The target was a DNA-directed RNA polymerase sigma-70 factor from Chitinophagaceae.

Target sequence: MHEETYFLNQIAANKGIILKISHSFCRNKADREDLAQEIIFRLWKGLPRYDPACSFSTWMYKVALNVAISYYRNAKKTVTTIPFTQTLEDMQDQLVAEADSPMWLLQKHVAALKELDKALMLLYFEEKSYREIAEIMGITETNVATKVSRIKEKLKQAILTDKKTAYGRS

Starting nanobody (VHH), numbered sequentially along the chain: QVQLQESGGGLVQPGGSLRLSCAASGSVSSILLSGWYRQPPGKQREWVATILTIGPKGYADSVKGRFAISRDNAKNTVYLQMNDLKPEDTAVYYCNALGLEGESWGQGTQVTVSS

Computed backbone of the complex, before any changes:
């Protein structure tokens, strides 16, 4: 049986998923190390129940996000960074074209989303299609589209509110 | 950043043994997994073995039962014990590590198995 060889080959091929999620949910280096190790452990322990009907990378995202969300709920909230992507830049242009807002303001509000909305938007910024996001999150494509639209509006309002409160700074 | 240094390569007769070493320095506490790859003459680099920091190990079918990967945490060193070497094992062997700061590769060490 080649179960262990398959697992380790797939981990090696898809290891970027672990890095991205660890950085997105934890700012502290020690916490990122702990989260990454917990993700690997859960992937290893869960392998006998892995359903090959979904791709290994989809399964990795499911496991990694579930671990990260649980970790986030049990730790004090910290500021994290959201990776720059073309999708994030496009959203900045859509939401704040008239507002001369720095990208870090959008990143701040994305990082402050509740864990399920944050997970959805991280997948969106990774350029996953709505079909892929739906499969990973266990919801319909229509539900993904509705949630993306709602989150975009929420982010727009949060950015506009911050611009009003920043008025008059030195 | 993690830096990797391979050693232990050389010339060996078929059926012989070699032990490759990969010493890690820098941000070693961030390493999640380490592994060995090899590039035979005129071929593409191929996966040989991986060890996860949590313990599990995996091997390519062509080396299973003959090669053993291991880790010495005190020395931050990963080893590849290569037994029952065959001419087909002739390659440049590269150490690899994935850490939170990214992927690192060693410079490679030559292993030559000739009769």
């Amino acid at each position: 049986m080649h179960e262990e060889t398959y697992f380790l080959n797939q981990i090696a091929a898809n290891k970027g998923i672990i890095l991205k999620i660890s950085h997105s949910f934890c700012r502290n280096k020690a916490d990122r190390e702990d989260l990454a190790q917990e993700i690997i452990f859960r992937l290893w322990k869960g392998l006998p129940r892995y359903d090959p009907a979904c791709s290994f990378s989809t399964w990795m995202y499911k496991v990694a996000l579930n671990v990260a969300i649980s970790y986030y709920r049990n730790a004090k909230k910290t500021v994290t960074t959201i990776p720059f992507t073309q999708t994030l830049e496009d959203m900045q242009d859509q939401l704040v074209a008239e507002a001369d807002s720095p990208m870090w303001l959008l990143q701040k509000h994305v990082a402050a989303l509740k864990e399920l909305d944050k997970a959805l938007m991280l997948l969106y910024f990774e350029e996953k299609s709505y079909r892929e996001i739906a499969e990973i999150m266990g919801i319909t494509e229509t539900n993904v589209a509705t949630k993306v639209s709602r989150i975009k509006e929420k982010l727009k309002q949060a950015i506009l509110t911050d611009k009003k409160t920043a008025y008059g700074r030195s | 950043q993690v830096q990797l240094q391979e050693s232990g390569g050389g010339l060996v007769q078929p059926g012989g043994s070699l032990r490759l070493s990969c010493a890690a320095s820098g941000s070693v506490s961030s390493i999640l997994l380490s592994g060995w790859y090899r590039q035979p003459p005129g071929k593409q680099r191929e996966w040989v073995a991986t060890i996860l920091t949590i313990g599990p190990k995996g091997y390519a079918d062509s080396v299973k039962g003959r090669f053993a990967i291991s880790r010495d945490n005190a020395k931050n060193t990963v080893y590849l014990q290569m037994n029952d070497l065959k001419p087909e094992d002739t390659a440049v062997y590269y150490c690899n590590a994935l850490g939170l700061e990214g992927e690192s590769w060693g410079q490679g060490t030559q292993v030559t198995v000739s009769s």

All structures and effects came from comparing computed predictions of the interface, and none was measured.

The first variant combined S29R in the binder's CDR1 with K57L in CDR2, and it ranked lower than the starting design, which remained the baseline. S29 had formed a hydrogen bond with target E33, while K57 had only grazed target E4 and L8. Arginine could in principle pair with a glutamate, but the variant could not be placed reliably, and neither mutation could be singled out as the cause.

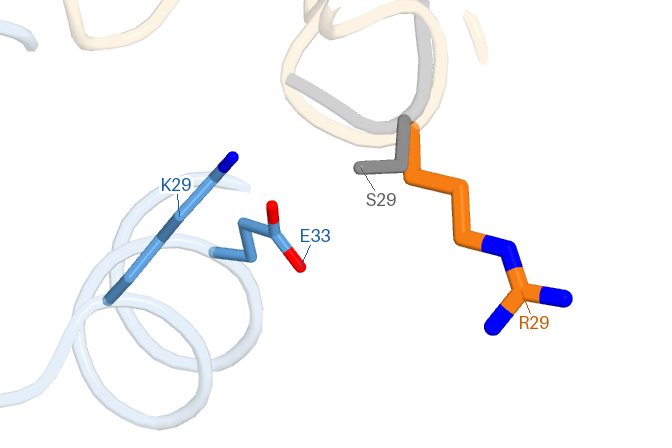
S29R near target K29 and E33, with the old side chain in gray, the new one in orange and target residues in blue. Only one of the repeated predictions is pictured each time, with dashes for its possible hydrogen bonds; only those that persist from model to model count as bonds in the text.

With the CDR2 mutations P56V and K57T, predicted binding was essentially unchanged, and neither was kept. P56 had rested against target W44. Valine is also compact and nonpolar and may suit that aromatic surface, although the modelled pose was too uncertain to show this.

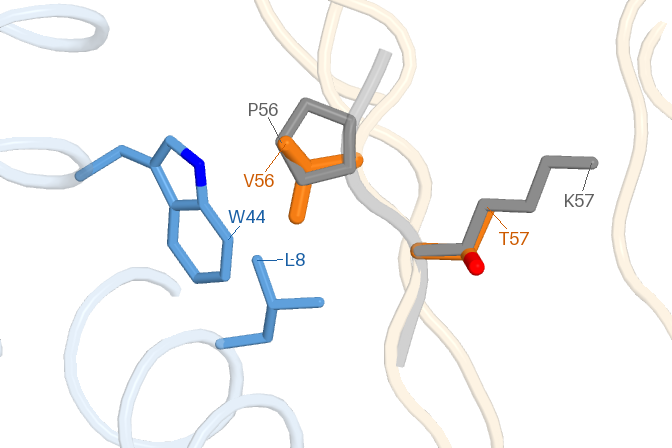
P56V and K57T with target L8 and W44.

Combining I31E in CDR1 with T53N and P56E in CDR2 had a negative predicted effect. In the baseline, T53 lay against target Q37, I31 brushed the same residue, and P56 met target W44. A carboxylate is plausibly a poor substitute for proline beside tryptophan, but the three mutations were not separated and no dependable pose emerged.

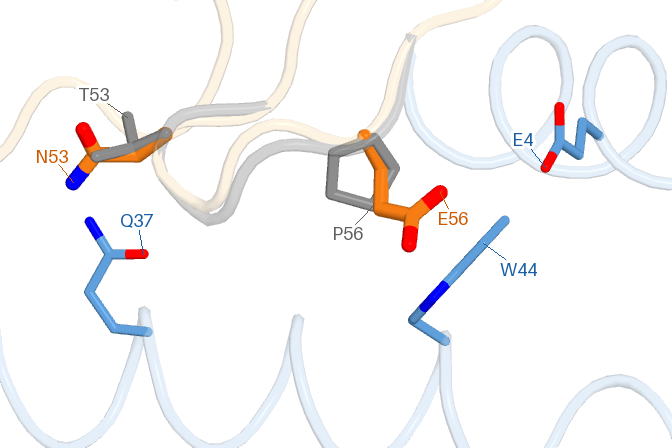
P56E and T53N, laid onto the baseline pose, with target E4, Q37 and W44.

A variant carrying S30H, K57E and N96R, one mutation in each CDR, was inferior by the score. The original contacts were all marginal: S30 with target E33, K57 with target E4 and L8, and N96 with target K15. Repulsion may have contributed, since the mutations would put glutamate near target E4 and arginine near target K15, but the new geometry was unresolved.

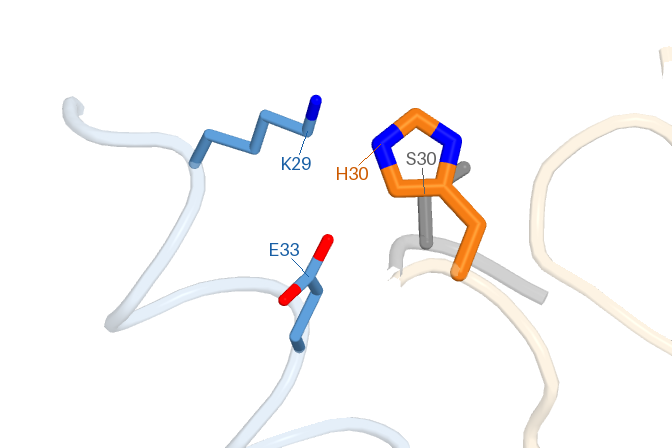
S30H with target K29 and E33.

The single CDR1 mutation S27G ranked about level with the baseline and was not adopted. S27 had scarcely reached target K29, so its side chain probably contributed little. The position of the glycine variant on the target was uncertain.

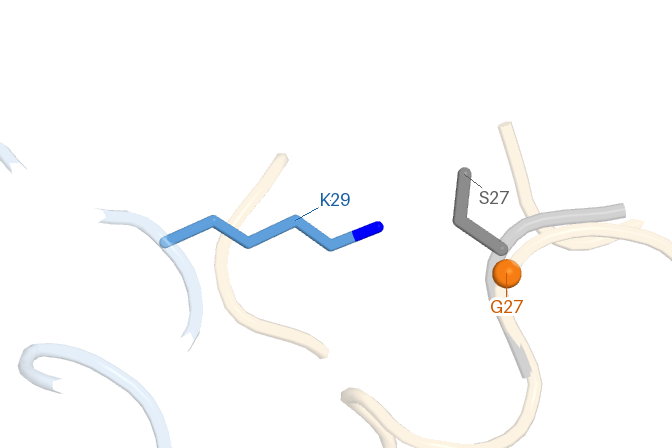
S27G with target K29.

For S29T in CDR1, the predicted effect was neutral, and serine was retained. Threonine preserved the hydroxyl group, yet the hydrogen bond to target E33 gave way to a faint contact. This suggested that the bond mattered little.

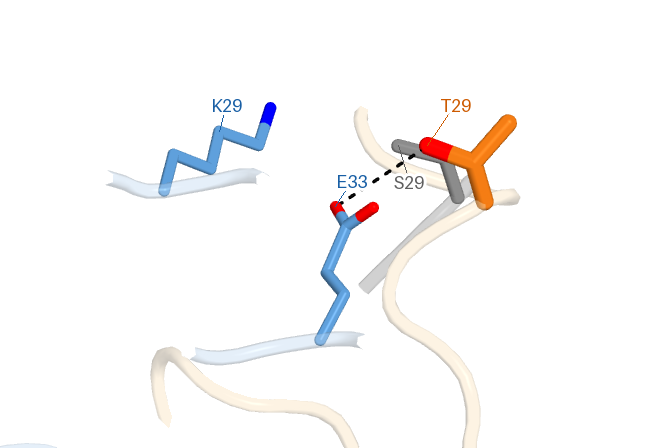
S29T with target K29 and E33.

At the neighboring position, S30E left predicted binding about the same and was not carried forward. The longer side chain lay against target E33, which serine had only skimmed, and binder N96 gained a hydrogen bond to target K15. Any benefit from these contacts may have been offset by bringing two acidic groups together.

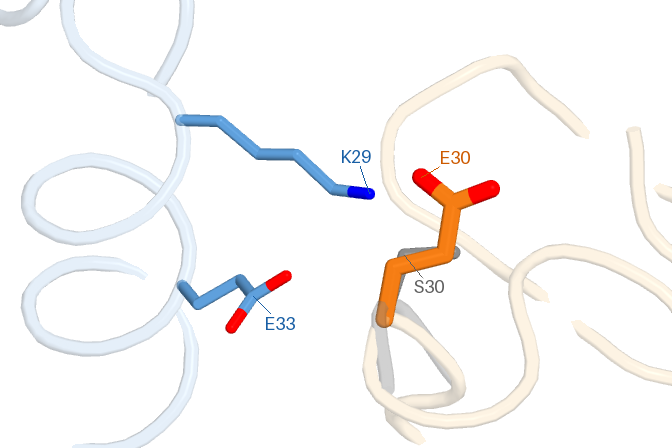
S30E with target K29 and E33.

The CDR3 mutation L100I ranked far higher and became the baseline. Like leucine, isoleucine formed a backbone hydrogen bond with target H23 and packed against target R32 and E33, but it also reached target K29. Elsewhere in the binder, framework Y37 and CDR3 N96 gained hydrogen bonds to target K15, T53 gained one to target Q37, and S29 lost its bond to target E33. Isoleucine branches closer to the backbone, which may have fitted the aliphatic parts of these charged side chains better and adjusted how the whole binder was seated.

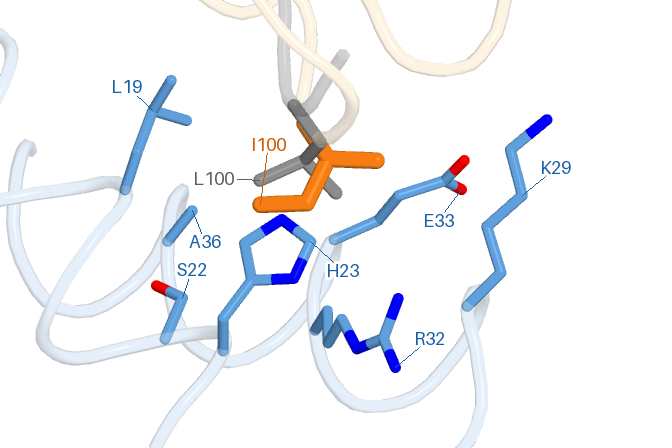
L100I with target L19, S22, H23, K29, R32, E33 and A36.

On this background, G58D in CDR2 greatly reduced predicted binding. G58 had been in light contact with target T5 and L8, and the variant had no reliable binding pose. Aspartate may have crowded that spot, placed a charge beside the nonpolar leucine, or disturbed a backbone shape that glycine permits.

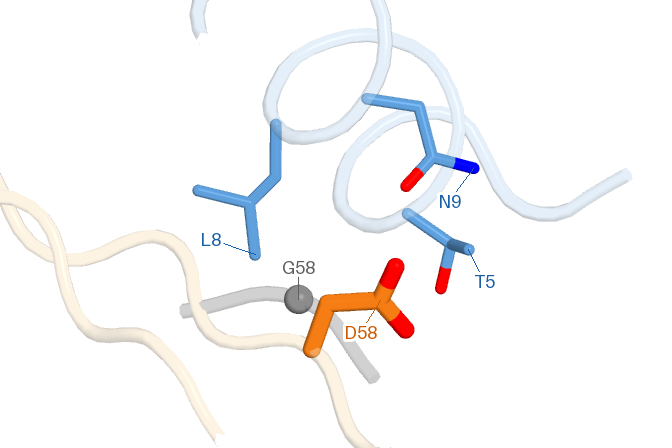
G58D with target T5, L8 and N9.

The pair T53S in CDR2 and G99S in CDR3 was superior by the score, and both entered the baseline. S53 kept threonine's hydrogen bond to target Q37, indicating that the hydroxyl sufficed without the methyl group. S99, like glycine, made only glancing contact with target L19, while binder L33 newly packed against target K15. The benefit may therefore have been indirect, and it could not be assigned to either mutation.

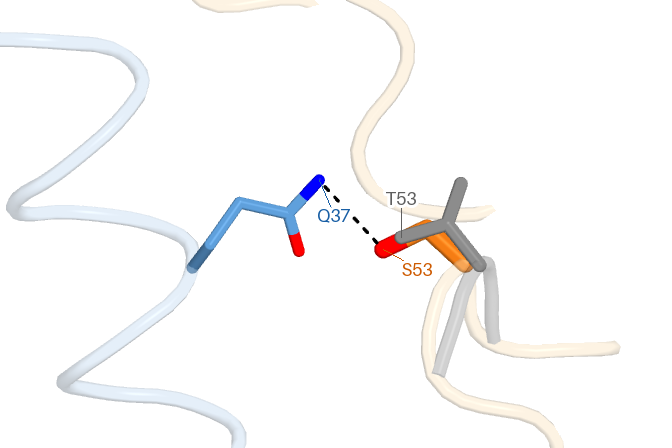
T53S with target Q37.

Together, S29T in CDR1, T50D in CDR2 and L98V in CDR3 had a strongly negative predicted effect. In the baseline, S29 had no stable partner, T50 sat against target L8, and L98 covered target K15 and L19. The variant's contacts could not be established. Because S29T had been neutral on the starting design, the likelier causes were a charge beside target L8, a shorter side chain at binder position 98, or both.

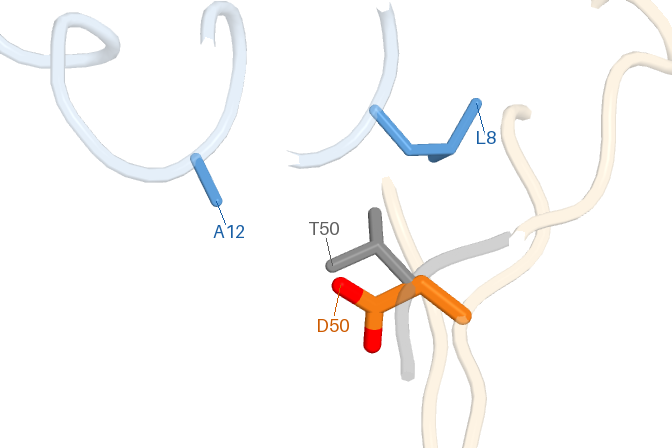
T50D with target L8 and A12.

Predicted binding was reduced by L32P in CDR1. Leucine had spanned target A36, Q37 and I40, whereas proline reached only I40. Binder S30 gained a hydrogen bond to target Q37, and packing against target T5 passed from binder K64 to binder W47. These shifts apparently did not make up for the lost coverage of the target helix, and proline may also have constrained the loop.

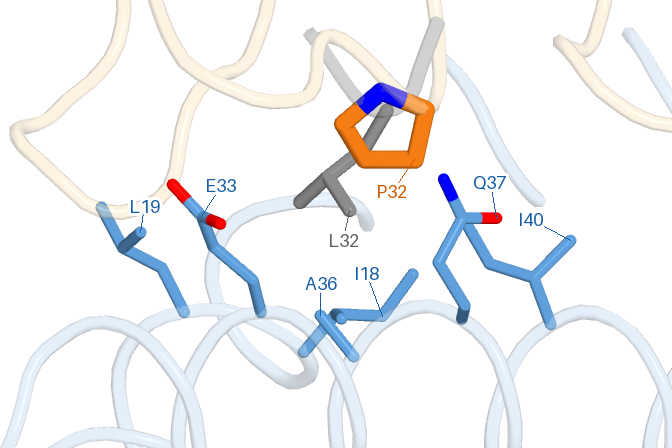
L32P with target I18, L19, E33, A36, Q37 and I40.

V28T in CDR1 improved predicted binding and was added to the baseline. Valine had made no consistent contact, while the similarly shaped but polar threonine formed a hydrogen bond with target K29. Binder S29 also bonded to that lysine, S30 exchanged its packing against target E33 for a backbone hydrogen bond, and W47 met target T5. The added polar contacts seemed to outweigh two losses, the bond from binder N96 to target K15 and the packing of binder I100 against target K29.

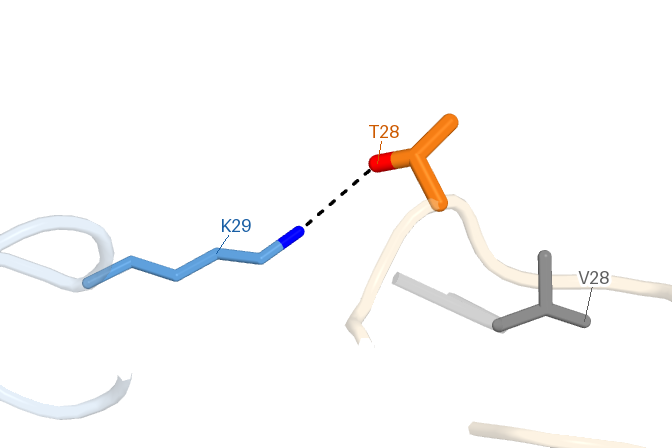
V28T with target K29, the previous binder laid onto the new pose.

The CDR3 variant I100V was roughly equivalent by the score, so isoleucine stayed. Valine retained the backbone hydrogen bond to target H23 and the contacts with target R32 and E33, although it no longer packed against H23. Taken with L100I, this suggested that branching at the beta carbon mattered more here than side-chain size.

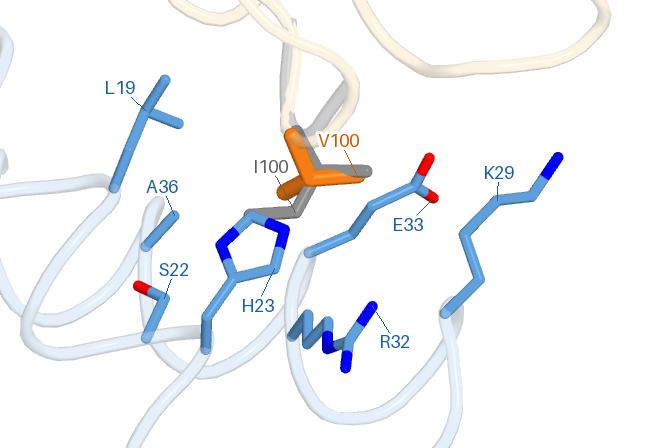
I100V with target L19, S22, H23, K29, R32, E33 and A36.

Introducing L33I in CDR1 with P56V and Y59L in CDR2 had a positive predicted effect, and all three were kept. Each position held its partner: I33 packed against target K15, V56 lay on target W44, and L59 maintained the backbone hydrogen bond to target T5. The contacts thus did not explain the gain. P56V had earlier been part of a neutral pair, but none of the three was tested alone.

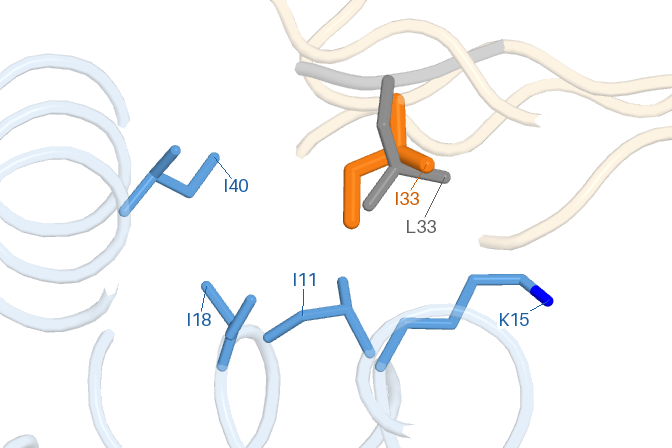
L33I with target I11, K15, I18 and I40.

This variant was the best overall and ranked far higher than the starting design. It carried V28T, L33I, T53S, P56V, Y59L, G99S and L100I, and its interface was predicted with confidence.

Final sequence: QVQLQESGGGLVQPGGSLRLSCAASGSTSSILISGWYRQPPGKQREWVATILSIGVKGLADSVKGRFAISRDNAKNTVYLQMNDLKPEDTAVYYCNALSIEGESWGQGTQVTVSS

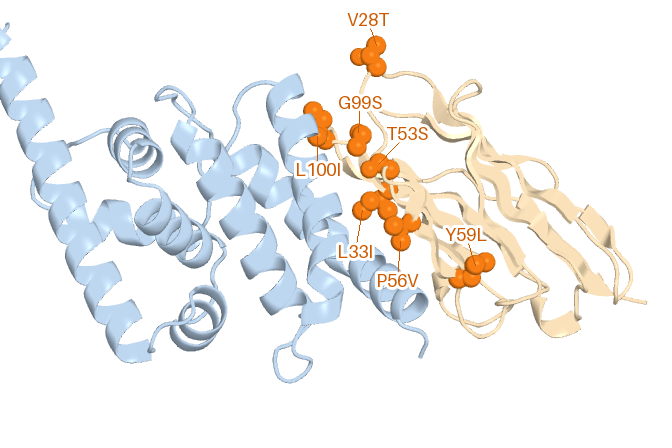
The final complex, with the target in pale blue, the binder in pale orange and the side chains that differ from the start as orange spheres.

Overall, the predictions favored a beta-branched nonpolar residue at binder position 100, set against target R32 and E33 with its backbone bonded to target H23. They also favored nonpolar coverage of target L8, A36, I40 and W44, supplied by binder L32, L52, I54 and V56, with T50 and W47 also meeting target L8. Small hydroxyl residues suited the polar sites, with binder T28 and S29 at target K29, S30 at target E33 and S53 at target Q37. Target K15 was held by packing from binder I33 and L98, a hydrogen bond from Y37 and a salt bridge from E103, although the last two were never varied.

The predictions disfavored proline at binder position 32 and, strongly, aspartate at 58. Less certainly, because the evidence came from combined mutations, they argued against acidic residues facing target L8 or W44, against shortening binder L98, and against large basic residues at binder positions 29 and 96.